# A nanobody against a TACK group ribonucleoprotein

The target is a ribonucleoprotein from the TACK group: MQNLKPFQIETGKKPMEELLKLIGSPVLVKLKNGMSYKGNLVKIDNYMNIYLQNAEEYDDNEKQIASYGDIIIRGNNILYVINPSLA

The starting nanobody, numbered sequentially like the target: QVQLQESGGGLVQAGGSLRLSCAASGTISSINAMGWYRQAPGKEREFVATILTERLIEYADSVKGRFTISRDNAKNTVYLQMNSLKPEDTAVYYCAVEKGDIITIGGSYAYWGQGTQVTVSS

The two are predicted to dock like this:
Amino acid sequence: MQNLKPFQIETGKKPMEELLKLIGSPVLVKLKNGMSYKGNLVKIDNYMNIYLQNAEEYDDNEKQIASYGDIIIRGNNILYVINPSLA
Amino acid sequence: QVQLQESGGGLVQAGGSLRLSCAASGTISSINAMGWYRQAPGKEREFVATILTERLIEYADSVKGRFTISRDNAKNTVYLQMNSLKPEDTAVYYCAVEKGDIITIGGSYAYWGQGTQVTVSS
């Protein structure tokens, strides 16, 4: 269950500055197609293409589908990015 | 539906350099990542380098500092500049591209070239 205060909002809908603060942290990346990816955020570019280490893939029912090593996720398909420990 | 043509392989002395090129043709819209893999005799194909954008490049540890990947999006061509070559770099080098929205580093890409031989003599 998310423990969000009024001032905290989803970083995936915010400027690049908020996403950069998540570098080095575990993140959950939700795609527009319903899939989610959890991993350590290590790199991003100006188009919000995201490099995750040790990524795990989840379907839209939060069921783990696969484990990957490192992946890059195309930014144009990202719905939001959050730090799941703050959720 | 994507065709990949590698070039630039050959025989080179240890310490030398080679530049590989790979041009993509066919249905080339939405190529997301381009990369290089290699396979030495008796070994599994291994990741060498991949590029999505100039800020999203990754290399295998064994080639960092010696190899440089780049791409020319106008030509749909990926390059691999290989410097300080060693005999252990001897392999068939494969160009690969991914059109999907998830690019697995060191994993499967959707399309593969035929490969170009690189041989580094001591």
């Amino acid at each position: 269950m998310q423990n969000l205060k009024p001032f905290q909002i989803e970083t995936g809908k915010k400027p690049m500055e908020e996403l950069l603060k998540l570098i080095g942290s575990p993140v959950l990346v939700k795609l527009k197609n319903g899939m989610s990816y959890k991993g350590n955020l290590v790199k991003i570019d100006n188009y919000m293409n995201i490099y995750l280490q040790n990524a795990e893939e989840y379907d839209d029912n939060e069921k783990q589908i696969a484990s990957y090593g490192d992946i890059i996720i195309r930014g144009n398909n990202i719905l939001y990015v959050i730090n799941p420990s703050l959720a | 539906q994507v065709q990949l043509q590698e070039s630039g392989g050959g025989l080179v002395q240890a310490g030398g350099s080679l530049r590989l090129s790979c041009a993509a043709s066919g249905t080339i819209s939405s190529i997301n990542a381009m990369g290089w893999y290699r396979q030495a005799p008796g070994k599994e194909r291994e990741f060498v380098a991949t590029i999505l954008t100039e800020r999203l490049i990754e290399y295998a540890d064994s080639v960092k500092g010696r190899f440089t990947i780049s791409r020319d999006n106008a030509k749909n061509t990926v390059y691999l500049q290989m410097n300080s070559l060693k005999p252990e770099d001897t392999a068939v080098y494969y160009c690969a591209v991914e059109k999907g929205d998830i690019i697995t580093i060191g994993g499967s890409y959707a399309y593969w070239g035929q490969g170009t031989q690189v041989t580094v003599s001591s």

All structures here are computed, and effects on binding are inferred from those models rather than measured.

## The Arg74 loop and the Asp70 edge

The p.Asn32Arg design, edited in the binder's CDR1, is predicted to perform far worse than the baseline, initially the starting sequence. Asn32 hydrogen-bonds to and rests against target Arg74. With arginine, no reliable complex emerges, plausibly because a long, positive side chain crowds and repels Arg74.

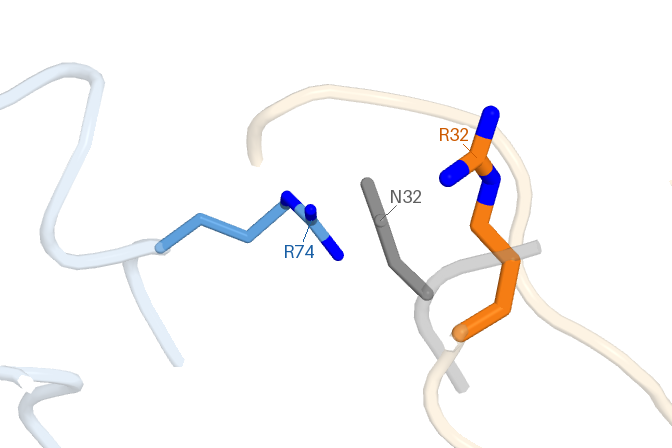
The p.Asn32Arg edit beside target Arg74, with the old side chain gray, the new one orange and target residues blue. These views use one predicted model apiece and draw its polar contacts as dashes; the discussion ignores those that don't recur across predictions.

Following p.Ile105Pro in CDR3, the target is expected to be bound far more weakly. Ile105 lies against target Tyr51, Asp70 and Ile72 and pairs backbones with Asp70. The model finds no convincing placement for this design. Proline lacks a backbone NH and restricts the chain, which together may disrupt this stretch.

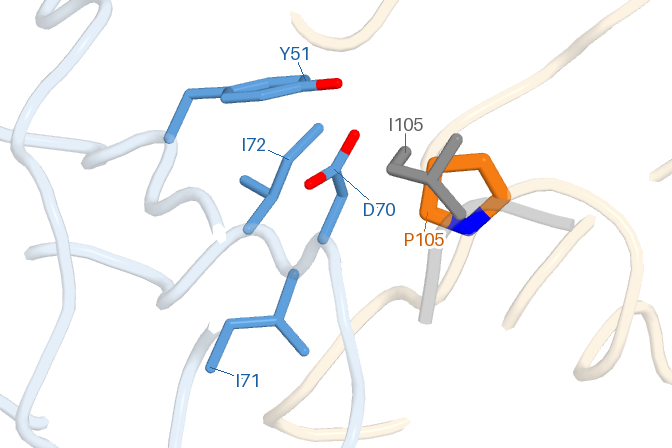
The p.Ile105Pro edit with target Tyr51, Asp70, Ile71 and Ile72.

If we introduce p.Asn32Asp, we see tighter predicted binding, and this design becomes the baseline. Aspartate gives up the asparagine's hydrogen bond and only grazes target Arg74. However, Arg74 gains backbone hydrogen bonds with binder Ile31 and Glu98, while losing its packing with Asp101. Binder Thr53 also reaches target Tyr47. A small, negative neighbor may help Arg74 settle against the binder's backbone.

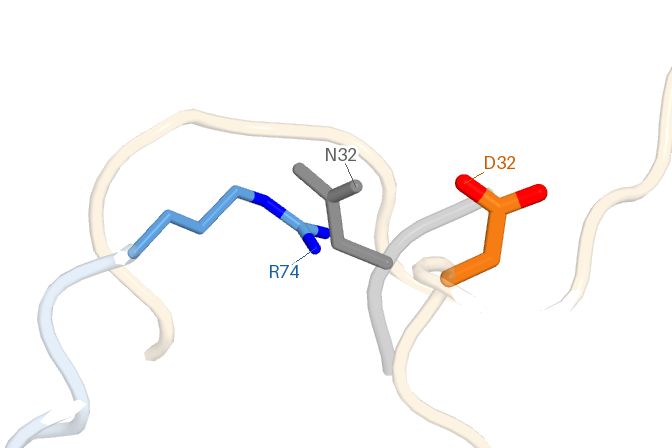
The p.Asn32Asp edit beside target Arg74.

Predicted binding after p.Ile105Arg is about unchanged, so the baseline stays. Arginine trades the isoleucine's packing and backbone pairing for a salt bridge with target Asp70. Binder Ile102 and Thr104 reach target Tyr68, but binder Glu58 loses its salt bridge to target Lys43 and approaches the like-charged Asp70. Gains and losses appear to cancel.

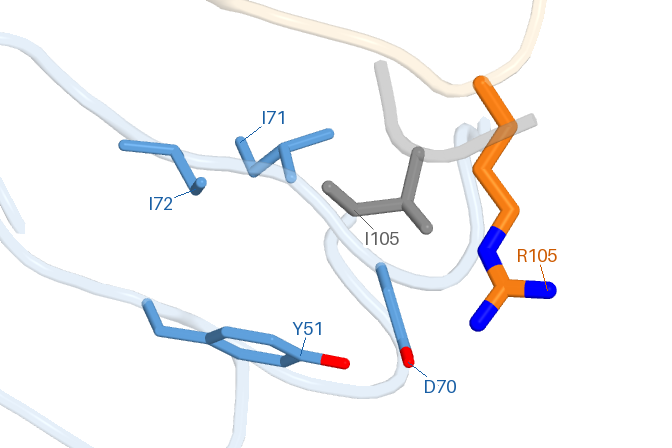
The p.Ile105Arg edit with target Tyr51, Asp70, Ile71 and Ile72.

## The Asp45 strand and the middle of CDR3

Against the baseline, the p.Leu56Ser design loses heavily on predicted affinity. In CDR2, Leu56 covers target Lys43, Asp45 and Asn49, whereas serine offers only a hydrogen bond to Asn49. Binder Thr53 also loses its hold on target Asp45 and Tyr47. New contacts form elsewhere, but a short polar side chain seems unable to support this patch.

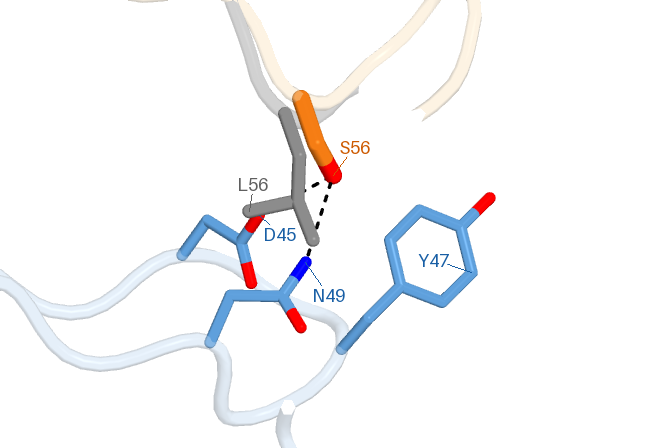
The p.Leu56Ser edit with target Asp45, Tyr47 and Asn49, the old binder overlaid on the new pose.

The p.Asp101Glu design performs on par with the baseline in the model and is not kept. This CDR3 residue still pairs backbones with target Arg74 and leans on Asn77, though its hydrogen bond to Asn77 disappears. The backbone pairing may matter more than the acid's exact length.

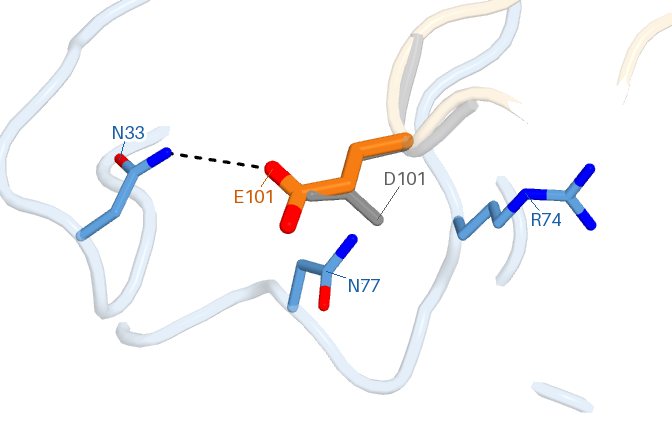
The p.Asp101Glu edit with target Asn33, Arg74 and Asn77.

Following p.Ile102Tyr, the target is predicted to be held far less well. Binder Ile102 nestles among target Tyr37, Ile71 and Ile73, a largely nonpolar site. Tyrosine yields no dependable pose, suggesting that its large, rigid ring does not fit there.

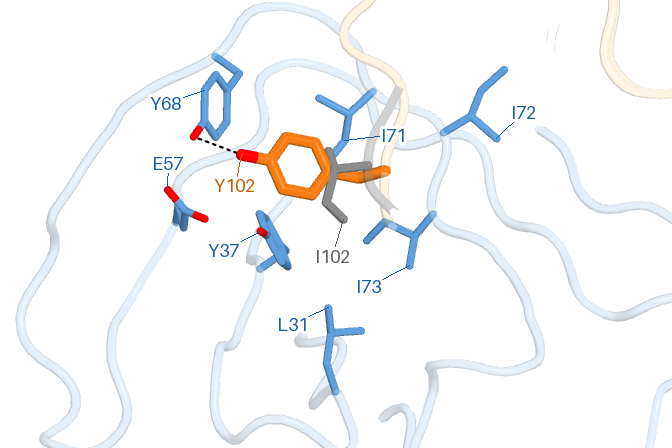
The p.Ile102Tyr edit among target Leu31, Tyr37, Tyr68, Ile71, Ile72 and Ile73.

## Around Asn49 and Arg74

If we introduce p.Asp32Trp, the model shows much looser binding. Where aspartate hardly meets the target, tryptophan presses against its Asn49, Ile72 and Arg74. Yet binder Ile31, Glu98 and Gly100 all lose their backbone hydrogen bonds to Arg74. The added bulk apparently displaces interactions worth more than its own.

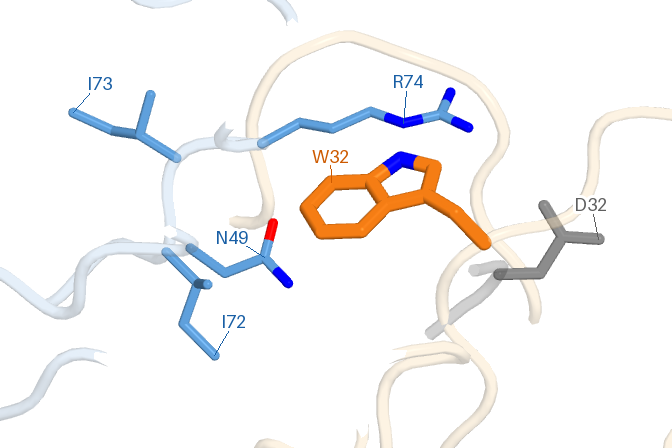
The p.Asp32Trp edit with target Asn49, Ile72, Ile73 and Arg74.

Predicted binding after p.Thr53Phe is sharply reduced. In CDR2, Thr53 hydrogen-bonds to target Asp45 and lies against Asp45 and Tyr47. Phenylalanine has no hydroxyl and sits against Asn49 instead, while binder Arg55 and Leu56 lose packing on target Asp45 and Lys43, respectively. The small polar residue probably helps align the loop.

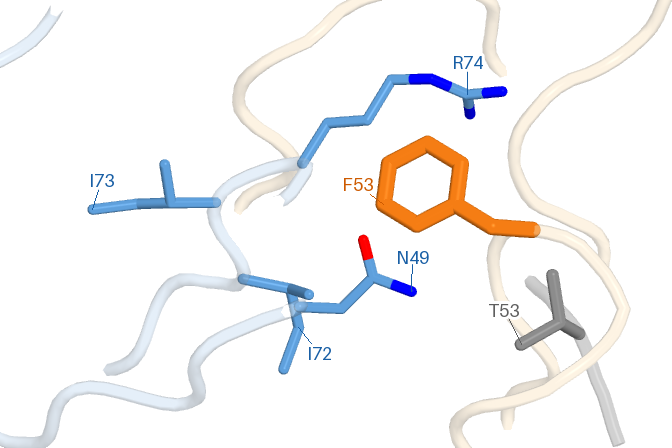
The p.Thr53Phe edit with target Asn49, Ile72, Ile73 and Arg74, the old binder overlaid on the new pose.

The p.Leu52Asn design falls far behind the baseline on computed affinity. Leu52, also in CDR2, rests on target Asn49, and with asparagine the complex cannot be modelled with confidence. So modest a contact does not explain so large a loss, though leucine may also support the loop's shape.

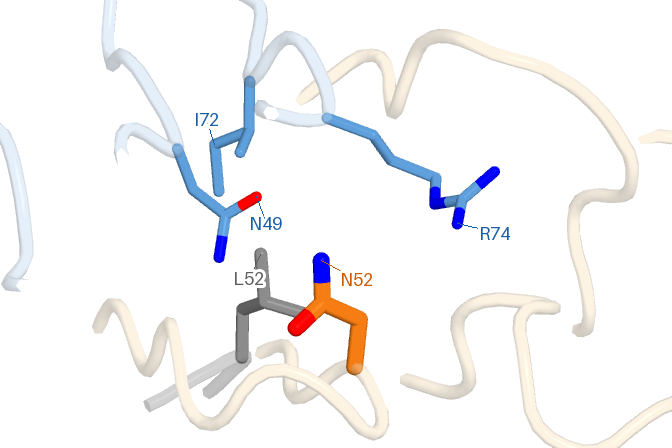
The p.Leu52Asn edit with target Asn49, Ile72 and Arg74.

## Along the Tyr51 and Ile72 strands

The p.Ile105Phe design is predicted to perform worse than the baseline. The ring keeps the isoleucine's contacts with target Tyr51, Asp70 and Ile72, but the backbone pairing with Asp70 is lost. Binder Ile102 leaves target Ile71 and, along with Thr104, meets Tyr68. Unlike arginine, phenylalanine brings no salt bridge that might compensate.

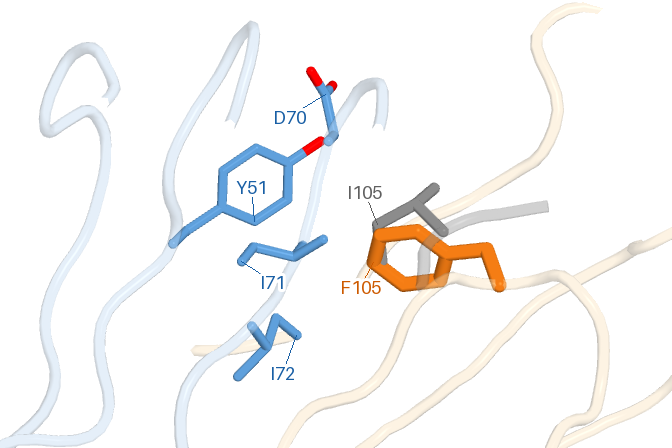
The p.Ile105Phe edit with target Tyr51, Asp70, Ile71 and Ile72.

Following p.Ile102Thr, the target is expected to be bound less well. Threonine still touches target Tyr37 and Ile73 but no longer reaches Ile71. Target Arg74 gains a salt bridge with binder Asp32 and a backbone hydrogen bond with Lys99, yet these apparently cannot offset a smaller, more polar residue in a nonpolar site.

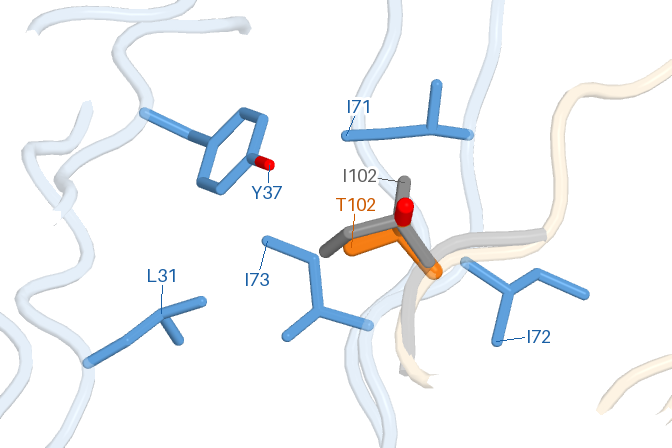
The p.Ile102Thr edit with target Leu31, Tyr37, Ile71, Ile72 and Ile73.

If we introduce p.Leu56Met, predicted binding tightens, and the edit joins Asp32 in the baseline. Methionine retains the leucine's contacts with target Lys43, Asp45 and Asn49 and extends to Ile44, Ile50, Tyr51 and Ile72. Binder Thr104 also settles against target Tyr68 and Ile71. The longer, flexible side chain seems to fill a surface that leucine only partly covers and serine leaves bare.

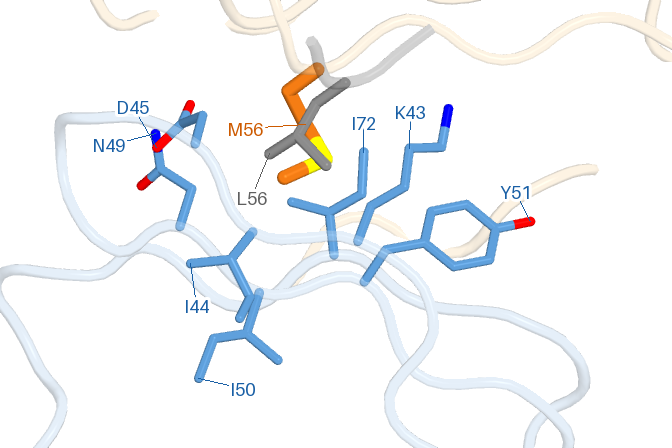
The p.Leu56Met edit with target Lys43, Ile44, Asp45, Asn49, Ile50, Tyr51 and Ile72.

Predicted binding after p.Ile105Phe, now alongside Met56, is essentially unchanged, and Ile105 stays. The ring touches target Asp70, Ile71 and Ile72, giving up Tyr51 and again the backbone pairing. Binder Ile103 and Thr104 lose packing on target Arg74 and Ile71, respectively. The contacts do not explain the milder result, but an edit's cost evidently depends on its background.

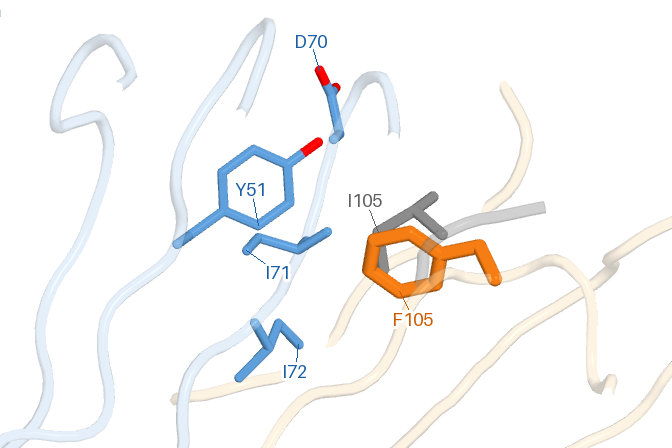
The p.Ile105Phe edit in the Met56 binder, with target Tyr51, Asp70, Ile71 and Ile72.

Against the baseline, the p.Gly106Glu design wins on predicted affinity and is carried forward. Gly106 in CDR3 has no consistent target contact, and glutamate merely brushes target Tyr68. Binder Tyr109, however, gains a hydrogen bond to Tyr68, while Ile105 slips off target Ile72. The benefit is probably indirect, with replacement of the flexible glycine reshaping the loop.

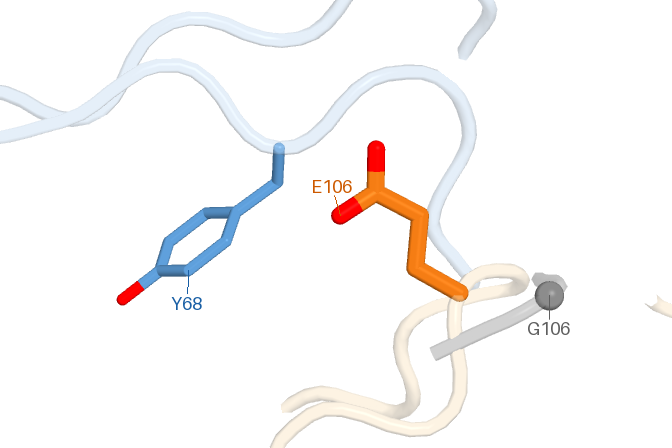
The p.Gly106Glu edit beside target Tyr68.

The p.Ile102Thr design, built on this baseline, performs far worse in the model. Ile102 now contacts target Tyr37, Tyr68 and Ile71, of which threonine keeps only Tyr37. Binder Asp101 loses a hydrogen bond to target Asn33, and Ile103 loses packing on Arg74. Underfilling this site again appears costly, and here it also loosens the neighboring residues.

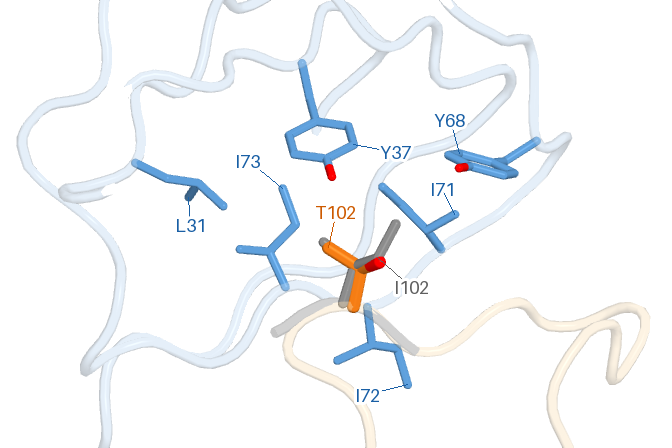
The p.Ile102Thr edit with target Leu31, Tyr37, Tyr68, Ile71, Ile72 and Ile73.

## The interface as a whole

The best design combines p.Asn32Asp, p.Leu56Met and p.Gly106Glu. It has a confidently modelled interface and is predicted to bind far better than the starting nanobody.

Its sequence is: QVQLQESGGGLVQAGGSLRLSCAASGTISSIDAMGWYRQAPGKEREFVATILTERMIEYADSVKGRFTISRDNAKNTVYLQMNSLKPEDTAVYYCAVEKGDIITIEGSYAYWGQGTQVTVSS

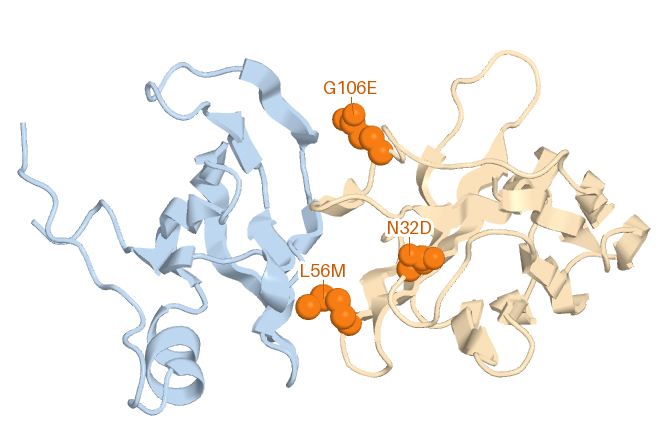
The final complex, with the target pale blue, the binder pale orange and side chains that differ from the start as orange spheres.

The predictions favor a CDR3 whose residues 101, 103 and 105 pair backbones with target Arg74, Ile72 and Asp70. Binder position 102 needs a medium-sized nonpolar side chain, with isoleucine preferred to both tyrosine and threonine. Position 101 accepts either acid. Position 105 tolerates arginine and, depending on background, phenylalanine, but not proline. Glutamate is favored over glycine at 106, perhaps by helping binder Tyr109 reach target Tyr68.

In CDR2, the models favor leucine at 52, a small hydrogen-bonding threonine at 53 facing target Asp45, and a long, flexible methionine at 56. In CDR1, they favor a small acid at 32, leaving target Arg74 access to the binder's backbone. They argue against bulk or positive charge at 32, an aromatic ring at 53 or 102, and small polar replacements at 52, 56 or 102.